The starting design is a 93-residue helical minibinder set against the bacterial 50S ribosomal protein L17. Every structure and binding outcome here is computed by a model, not measured.

Target sequence: MRHQRRKRVNLNRGRRIGVFTSLLKGLVDNGRVVASEARIRQVQRTAEKLITLAKAKDLAGQRRIISVLKDQELTRKLVNEIAPRYAERPGGYTRLLKLPPREGDGCPLALLVFLP

Starting binder sequence: DELLEEFKEHKESFERVLKHFEKRIKKIKIKKGSKELKRYLKASKRLKKRLKKFAKKIEKGASEEELEKAFKKLMKAALDFVDAYLKVMKENQ

The binder meets the target with its first and third helices. On the first, Glu2 and Glu9 form salt bridges with target Arg16 and Arg39, His10 rests against Val19 and Ala35, and Phe14 covers Val34, Ala35 and Leu109. On the third, Phe71 lies against target Ser22 and Leu23, while Met75, Leu79 and Val82 follow the strand from Arg32 to Val34. Binder Glu68 and Asp83 pair with target Lys25 and Arg32.

Each round alters the running best, and its changes carry forward only if they improve on it.

## Round 1

E6Q with E68K is likely a large setback for binding. Binder Glu6 touches target Val19 and hydrogen-bonds to its backbone, while Glu68 pairs with target Lys25. Glutamine can still hydrogen-bond, but Lys68 would set like charges together. The variant cannot be placed reliably on the target, so repulsion is only an inference.

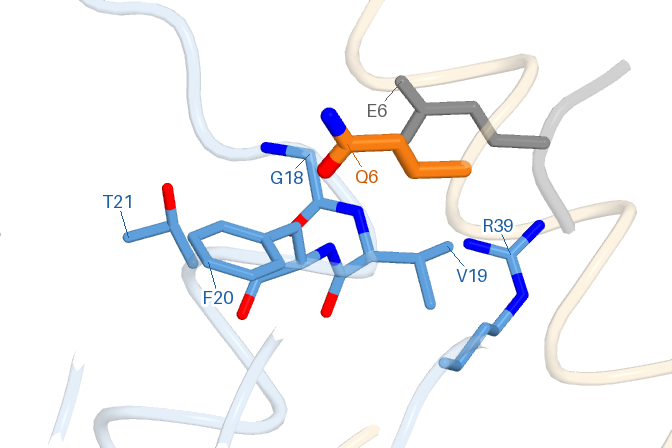
E6Q, laid onto the earlier pose near target Val19 and Arg39, with the old side chain gray, the new one orange and target residues blue. Throughout, dashed lines are the polar contacts of just the one model drawn; the discussion ignores those that don't recur across predictions.

## Round 2

Looking at E2M, V17L, F71W and L86R, the predicted binding verdict is unfavorable. Met2 cannot keep the salt bridge to target Arg16. Leu17 adds bulk by target Leu109, as Trp71 does by Ser22 and Leu23, and Arg86 brings charge near nonpolar Leu99 and Pro100. With no trustworthy pose, these possible costs cannot be separated.

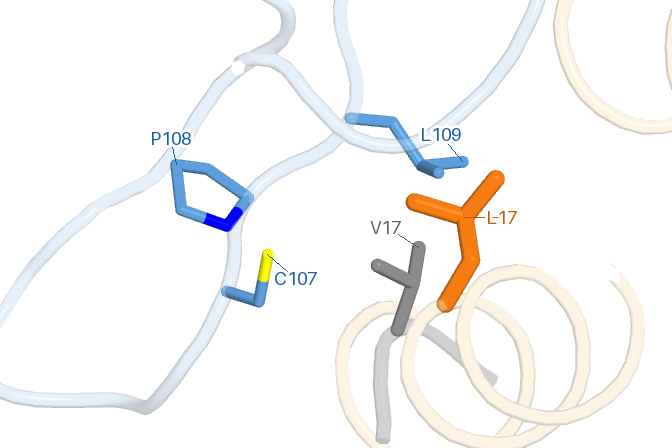
V17L, laid onto the earlier pose beside target Cys107, Pro108 and Leu109.

## Round 3

For L3H and E9Q, binding is predicted to be greatly weakened relative to the running best. Binder Leu3 lies against target Gly18, where the absence of a side chain lets a nonpolar group approach the backbone. Histidine is more polar, and Gln9 lacks the charge that pairs with target Arg39. Either may matter, but the new placement is uncertain.

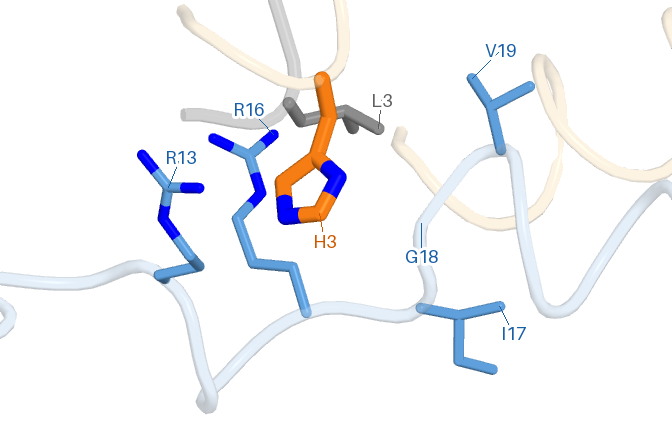
L3H near target Arg16, Gly18 and Val19.

## Round 4

E64A with V82F is likely a major setback for binding. Binder Glu64 only grazes target Arg16 and Ile17, whereas Val82 nestles against Val34 and Leu99. A phenyl ring may fit that spot poorly, and alanine removes an acid near an arginine. No dependable pose emerges to test either idea.

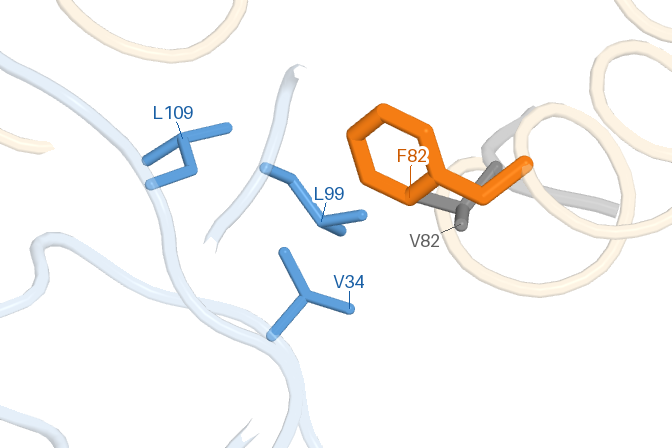
V82F beside target Val34, Leu99 and Leu109.

## Round 5

Looking at L3E and E68A, the computed binding verdict is unfavorable. Glu3 puts a charge where leucine covers target Gly18, and Ala68 cannot pair with target Lys25. The variant's position is unresolved, leaving both as plausible costs.

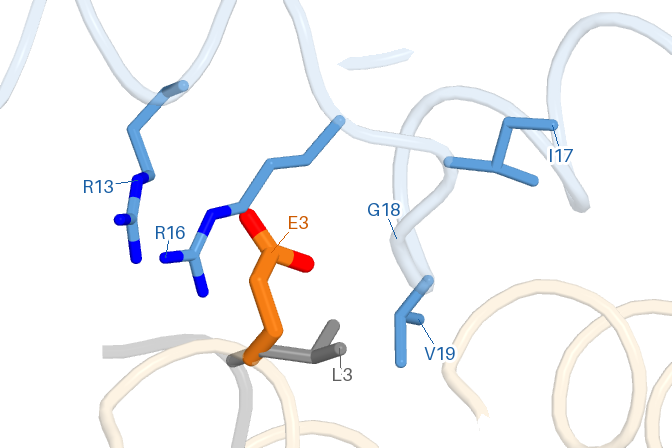
L3E near target Arg16, Ile17 and Gly18.

## Round 6

With F7V, E68D, K72Y and L79R, predicted binding falls far below the running best. Binder Leu79 lies across target Arg32, Val33 and Val34, so an arginine there would face both a like charge and nonpolar surface. Asp68 shortens the reach toward target Lys25. Phe7 and Lys72 only brush target Val19 and Asp29, respectively. No reliable pose shows which change matters.

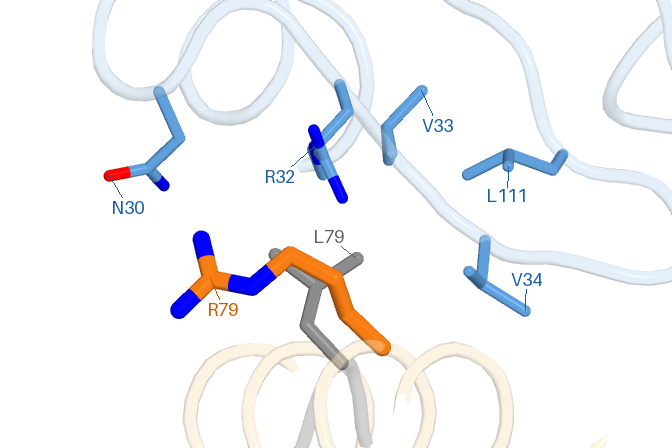
L79R beside target Arg32, Val33 and Val34.

## Round 7

The set H10V, K72V, M75V and L79I is likely a setback for binding. It replaces binder side chains that touch target Val19, Ala35 and the Arg32 to Val34 strand. All the new residues branch at the beta carbon, which tends to suit helices less well, and Val75 has less reach than methionine. These are inferences, since the variant finds no clear placement.

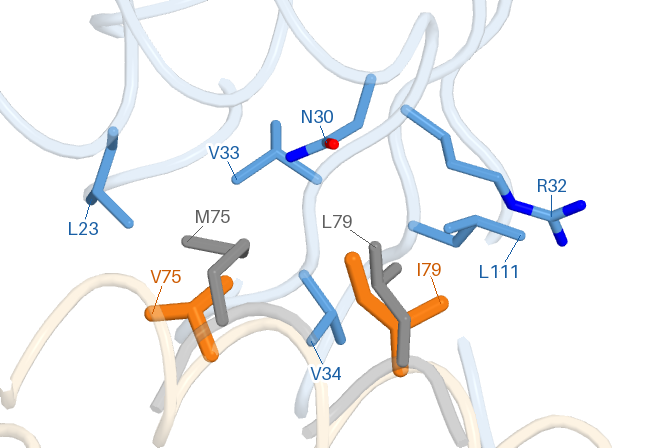
L79I and M75V near target Leu23, Arg32, Val33 and Val34.

## Round 8

Looking at E2H, E6Q, R16Q and V82A, the predicted binding verdict is strongly unfavorable. His2 gives up the acid that pairs with target Arg16, Gln6 neutralizes the residue at target Val19, and Ala82 offers less surface to target Val34 and Leu99. The binder's own Arg16 has only marginal contact with target Cys107. The new contacts are too uncertain to read.

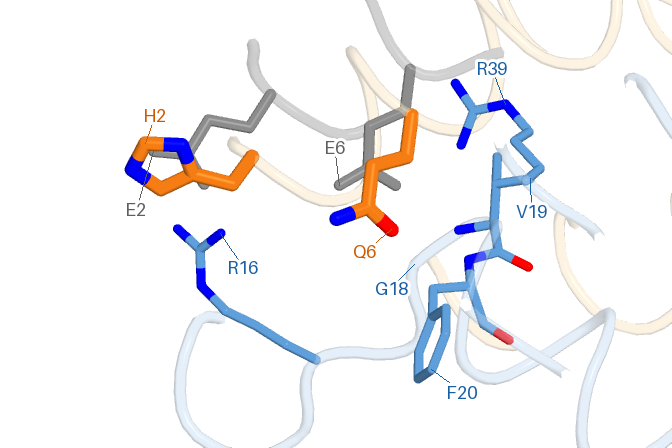
E6Q and E2H, laid onto the earlier pose near target Arg16, Val19 and Arg39.

## Round 9

For E2V and E6D, modelled binding is much weaker than in the running best. Val2 cannot form a salt bridge with target Arg16. Asp6 keeps its charge but may be too short to reach the backbone of target Val19. Again, the binder has no dependable placement.

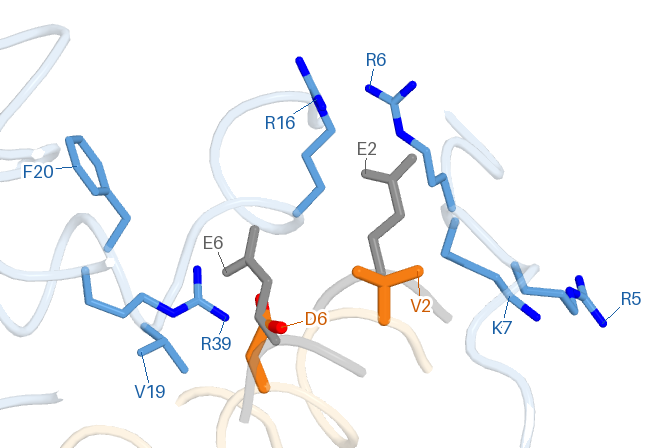
E6D and E2V near target Arg16, Val19 and Arg39.

## Round 10

E2M with V82P is likely a severe setback for binding. Besides the loss of the acid facing target Arg16, proline removes a backbone hydrogen-bond donor within the binder's third helix. That could distort the segment meeting target Val34 and Leu99, though no reliable pose confirms it.

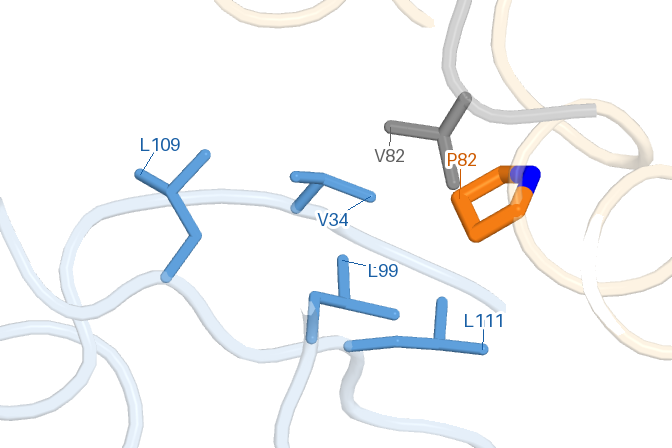
V82P beside target Val34 and Leu99.

## Round 11

Looking at E2M, F21L, E64K and L79A, the computed binding verdict is strongly unfavorable. Met2 and Lys64 make the binder more positive near target Arg16. Ala79 offers little cover for the Arg32 to Val34 strand, and Leu21 replaces a ring that just reaches target Pro100. The pose is unresolved, so the cause remains open.

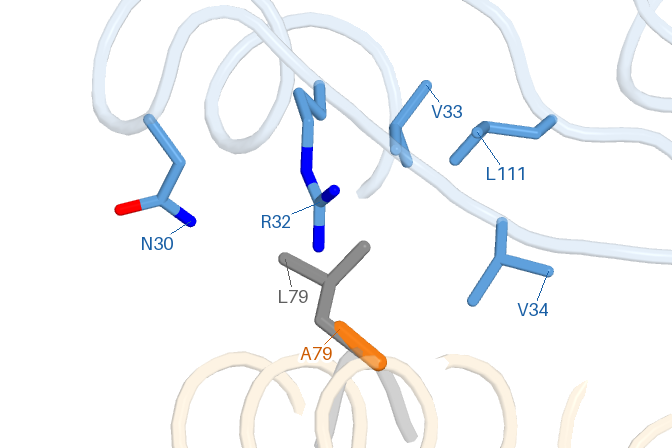
L79A, laid onto the earlier pose beside target Arg32, Val33 and Val34.

## Round 12

For H10E and R24K, binding is predicted to be greatly improved relative to the running best. Binder His10 rested against target Val19 and Ala35. Glu10 keeps the Val19 contact, hydrogen-bonds to both the backbone and side chain of Ser36, and forms a salt bridge with Arg39. Its carboxylate suits this cluster of hydrogen-bond donors. At binder position 24, contact with target Pro101 gives way to a salt bridge with Glu103.

Elsewhere, binder Asp1, Leu3 and Glu64 engage target Arg16, while His20 loses its hydrogen bond to Asp105, Met75 leaves Val33 and Val82 leaves Val34. Better charge pairing may explain the gain, but neither change is tested alone. Both carry forward.

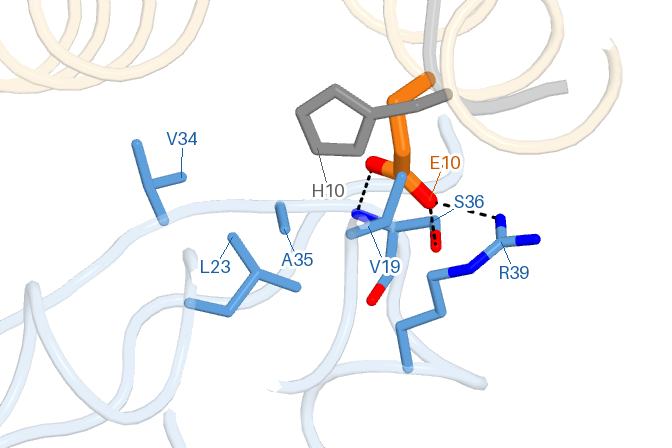
H10E among target Val19, Ala35, Ser36 and Arg39.

## Round 13

The set V17G, F21M, E64D and M89E is likely an improvement in binding. Binder Gly17 retains only slight contact with target Pro108 and Leu109, and flexible Met21 meets Leu99 where phenylalanine met Pro100. Asp64 preserves the salt bridge to target Arg16, and Glu89 comes just within reach of Pro100 and Pro101.

Binder Lys24 and Tyr85 now touch target Pro100, and Val82 regains Val34. Less bulk at positions 17 and 21 may let this target loop settle against the binder, although the credit belongs to the group. All four changes carry forward.

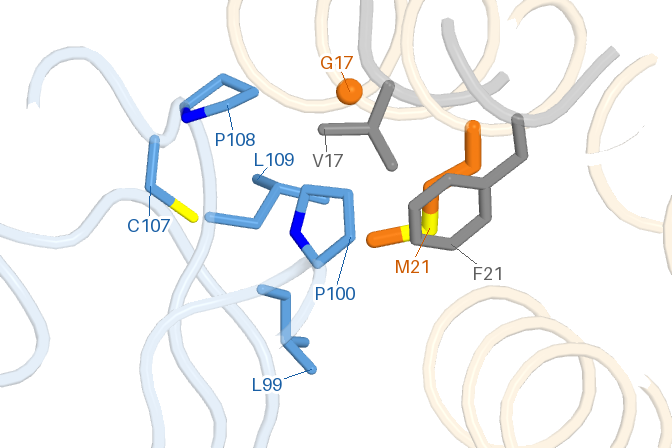
F21M and V17G near target Leu99, Pro100, Pro108 and Leu109.

## Round 14

Looking at L3F, E10L, S13G and E68Y, the predicted binding verdict is neutral. Binder Phe3 covers target Arg16 and Gly18 as leucine did. Leu10 keeps Val19 but loses the bonds to Ser36 and Arg39, and Gly13 remains peripheral. Tyr68 trades contact with Ile17 and the Lys25 salt bridge for packing against Ser22 and Lys25.

Binder Met75 shifts from target Ser22 to Val33 and Val34, and Phe7 gains Ser22. New packing may offset the lost polar bonds, so neither Glu10 nor Glu68 appears indispensable here. The changes are not kept.

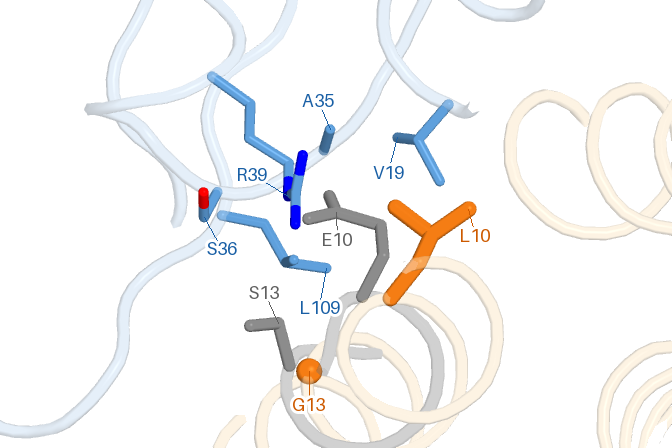
E10L and S13G near target Val19, Ser36, Arg39 and Leu109.

## Round 15

With D1W, G17W, D64M and L79S, computed binding is weakened relative to the running best. Binder Trp1 and Met64 both forfeit salt bridges to target Arg16. Ser79 hydrogen-bonds to target Arg32 in place of leucine's packing, and Trp17 touches Leu109 and hydrogen-bonds to the Pro100 backbone. The pose shifts, and binder Leu3, Met21 and Leu86 lose contacts. The new hydrogen bonds apparently do not repay these losses.

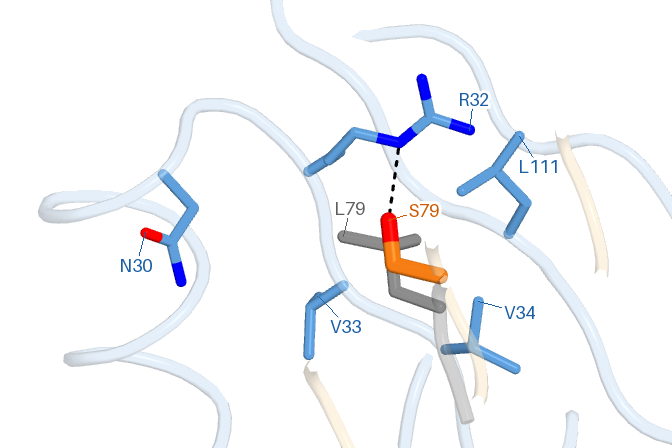
L79S beside target Arg32, Val33 and Val34.

## Round 16

E6D with K29G is likely a wash for binding. Binder Asp6 keeps glutamate's contact with target Arg39 and adds a salt bridge, while loop position 29 has no lasting target contact before or after. Binder Glu9 and Glu10 already pair with Arg39, so another acid may add little. E6D also appeared in round 9, suggesting that the predicted loss there depended on E2V or the earlier background. The running best stands.

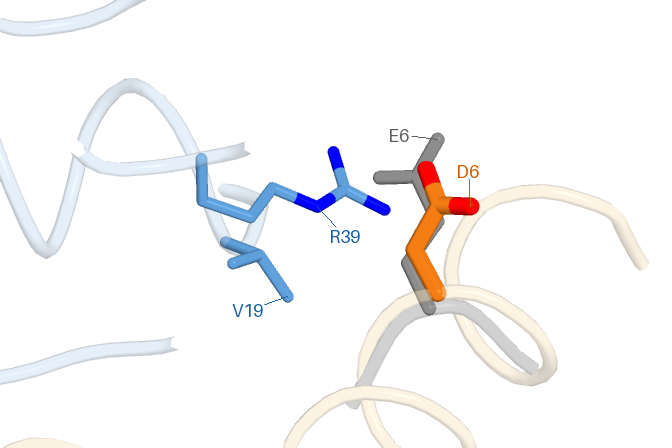
E6D beside target Val19 and Arg39.

## Round 17

Looking at L3Q, M21Y, K24V and M75N, the predicted binding verdict is unfavorable. Binder Gln3 keeps target Arg16 but loses Gly18, and Tyr21 leaves Leu99 for Pro100 and Cys107. Val24 touches Pro101 but cannot pair with Glu103. Asn75 abandons Ser22 and Leu23 to hydrogen-bond with the Val34 backbone, while Val82 loses Val34. Lost nonpolar packing and the missing salt bridge plausibly outweigh the new contacts.

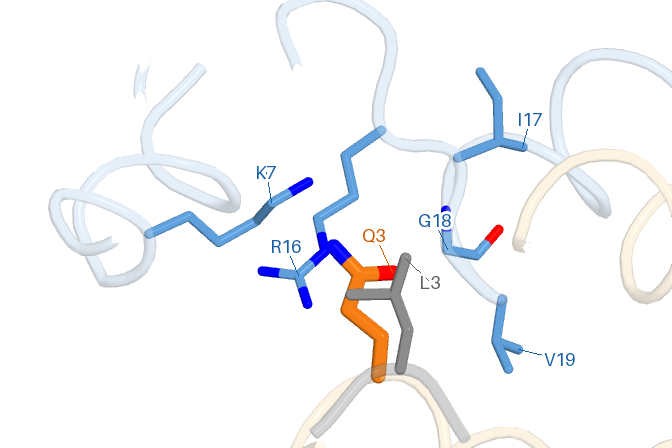
L3Q near target Arg16, Ile17 and Gly18.

## The final design

The best design overall comes from round 13 and carries H10E, V17G, F21M, R24K, E64D and M89E. It is predicted to bind far better than the start, with a confidently modelled interface.

Final binder sequence: DELLEEFKEEKESFERGLKHMEKKIKKIKIKKGSKELKRYLKASKRLKKRLKKFAKKIEKGASDEELEKAFKKLMKAALDFVDAYLKVEKENQ

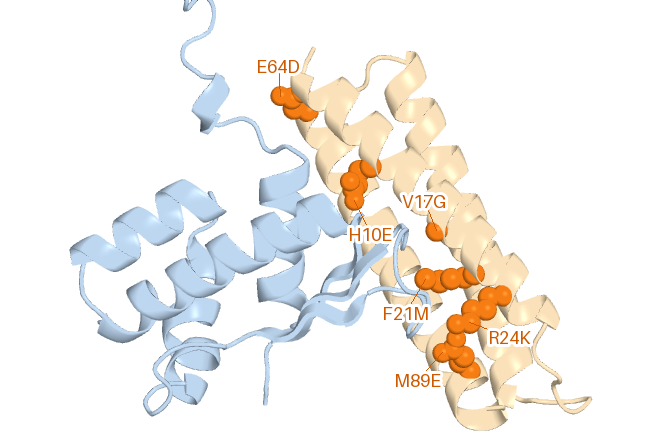
The whole final complex, with the target pale blue, the binder pale orange and side chains that differ from the start as orange spheres.

## What this target wants

The predictions favor a nonpolar center bordered by complementary charges. Binder Phe7, Phe71 and Met75 cover the target surface around Val19, Ser22 and Leu23. Phe14, Met21, Val82, Tyr85 and Leu86 meet the patch formed by target Val34, Leu109 and Leu99 to Pro101. Leucine or phenylalanine at binder position 3 suits target Arg16 and Gly18.

Around that center, the favored design places acids at binder positions 1 and 64 for target Arg16, 9 and 10 for Arg39, 68 for Lys25 and 83 for Arg32, with Lys24 facing Glu103. Leu10 and Tyr68 are tolerated in one combination that brings new packing.

The predictions argue against polar residues at binder positions 3 and 75, bulk at 17, removing acids near target Arg16, and replacing Leu79 or Val82. Because every round combines changes, these preferences are inferred from groups, and those resting on variants without a reliable pose are the least certain.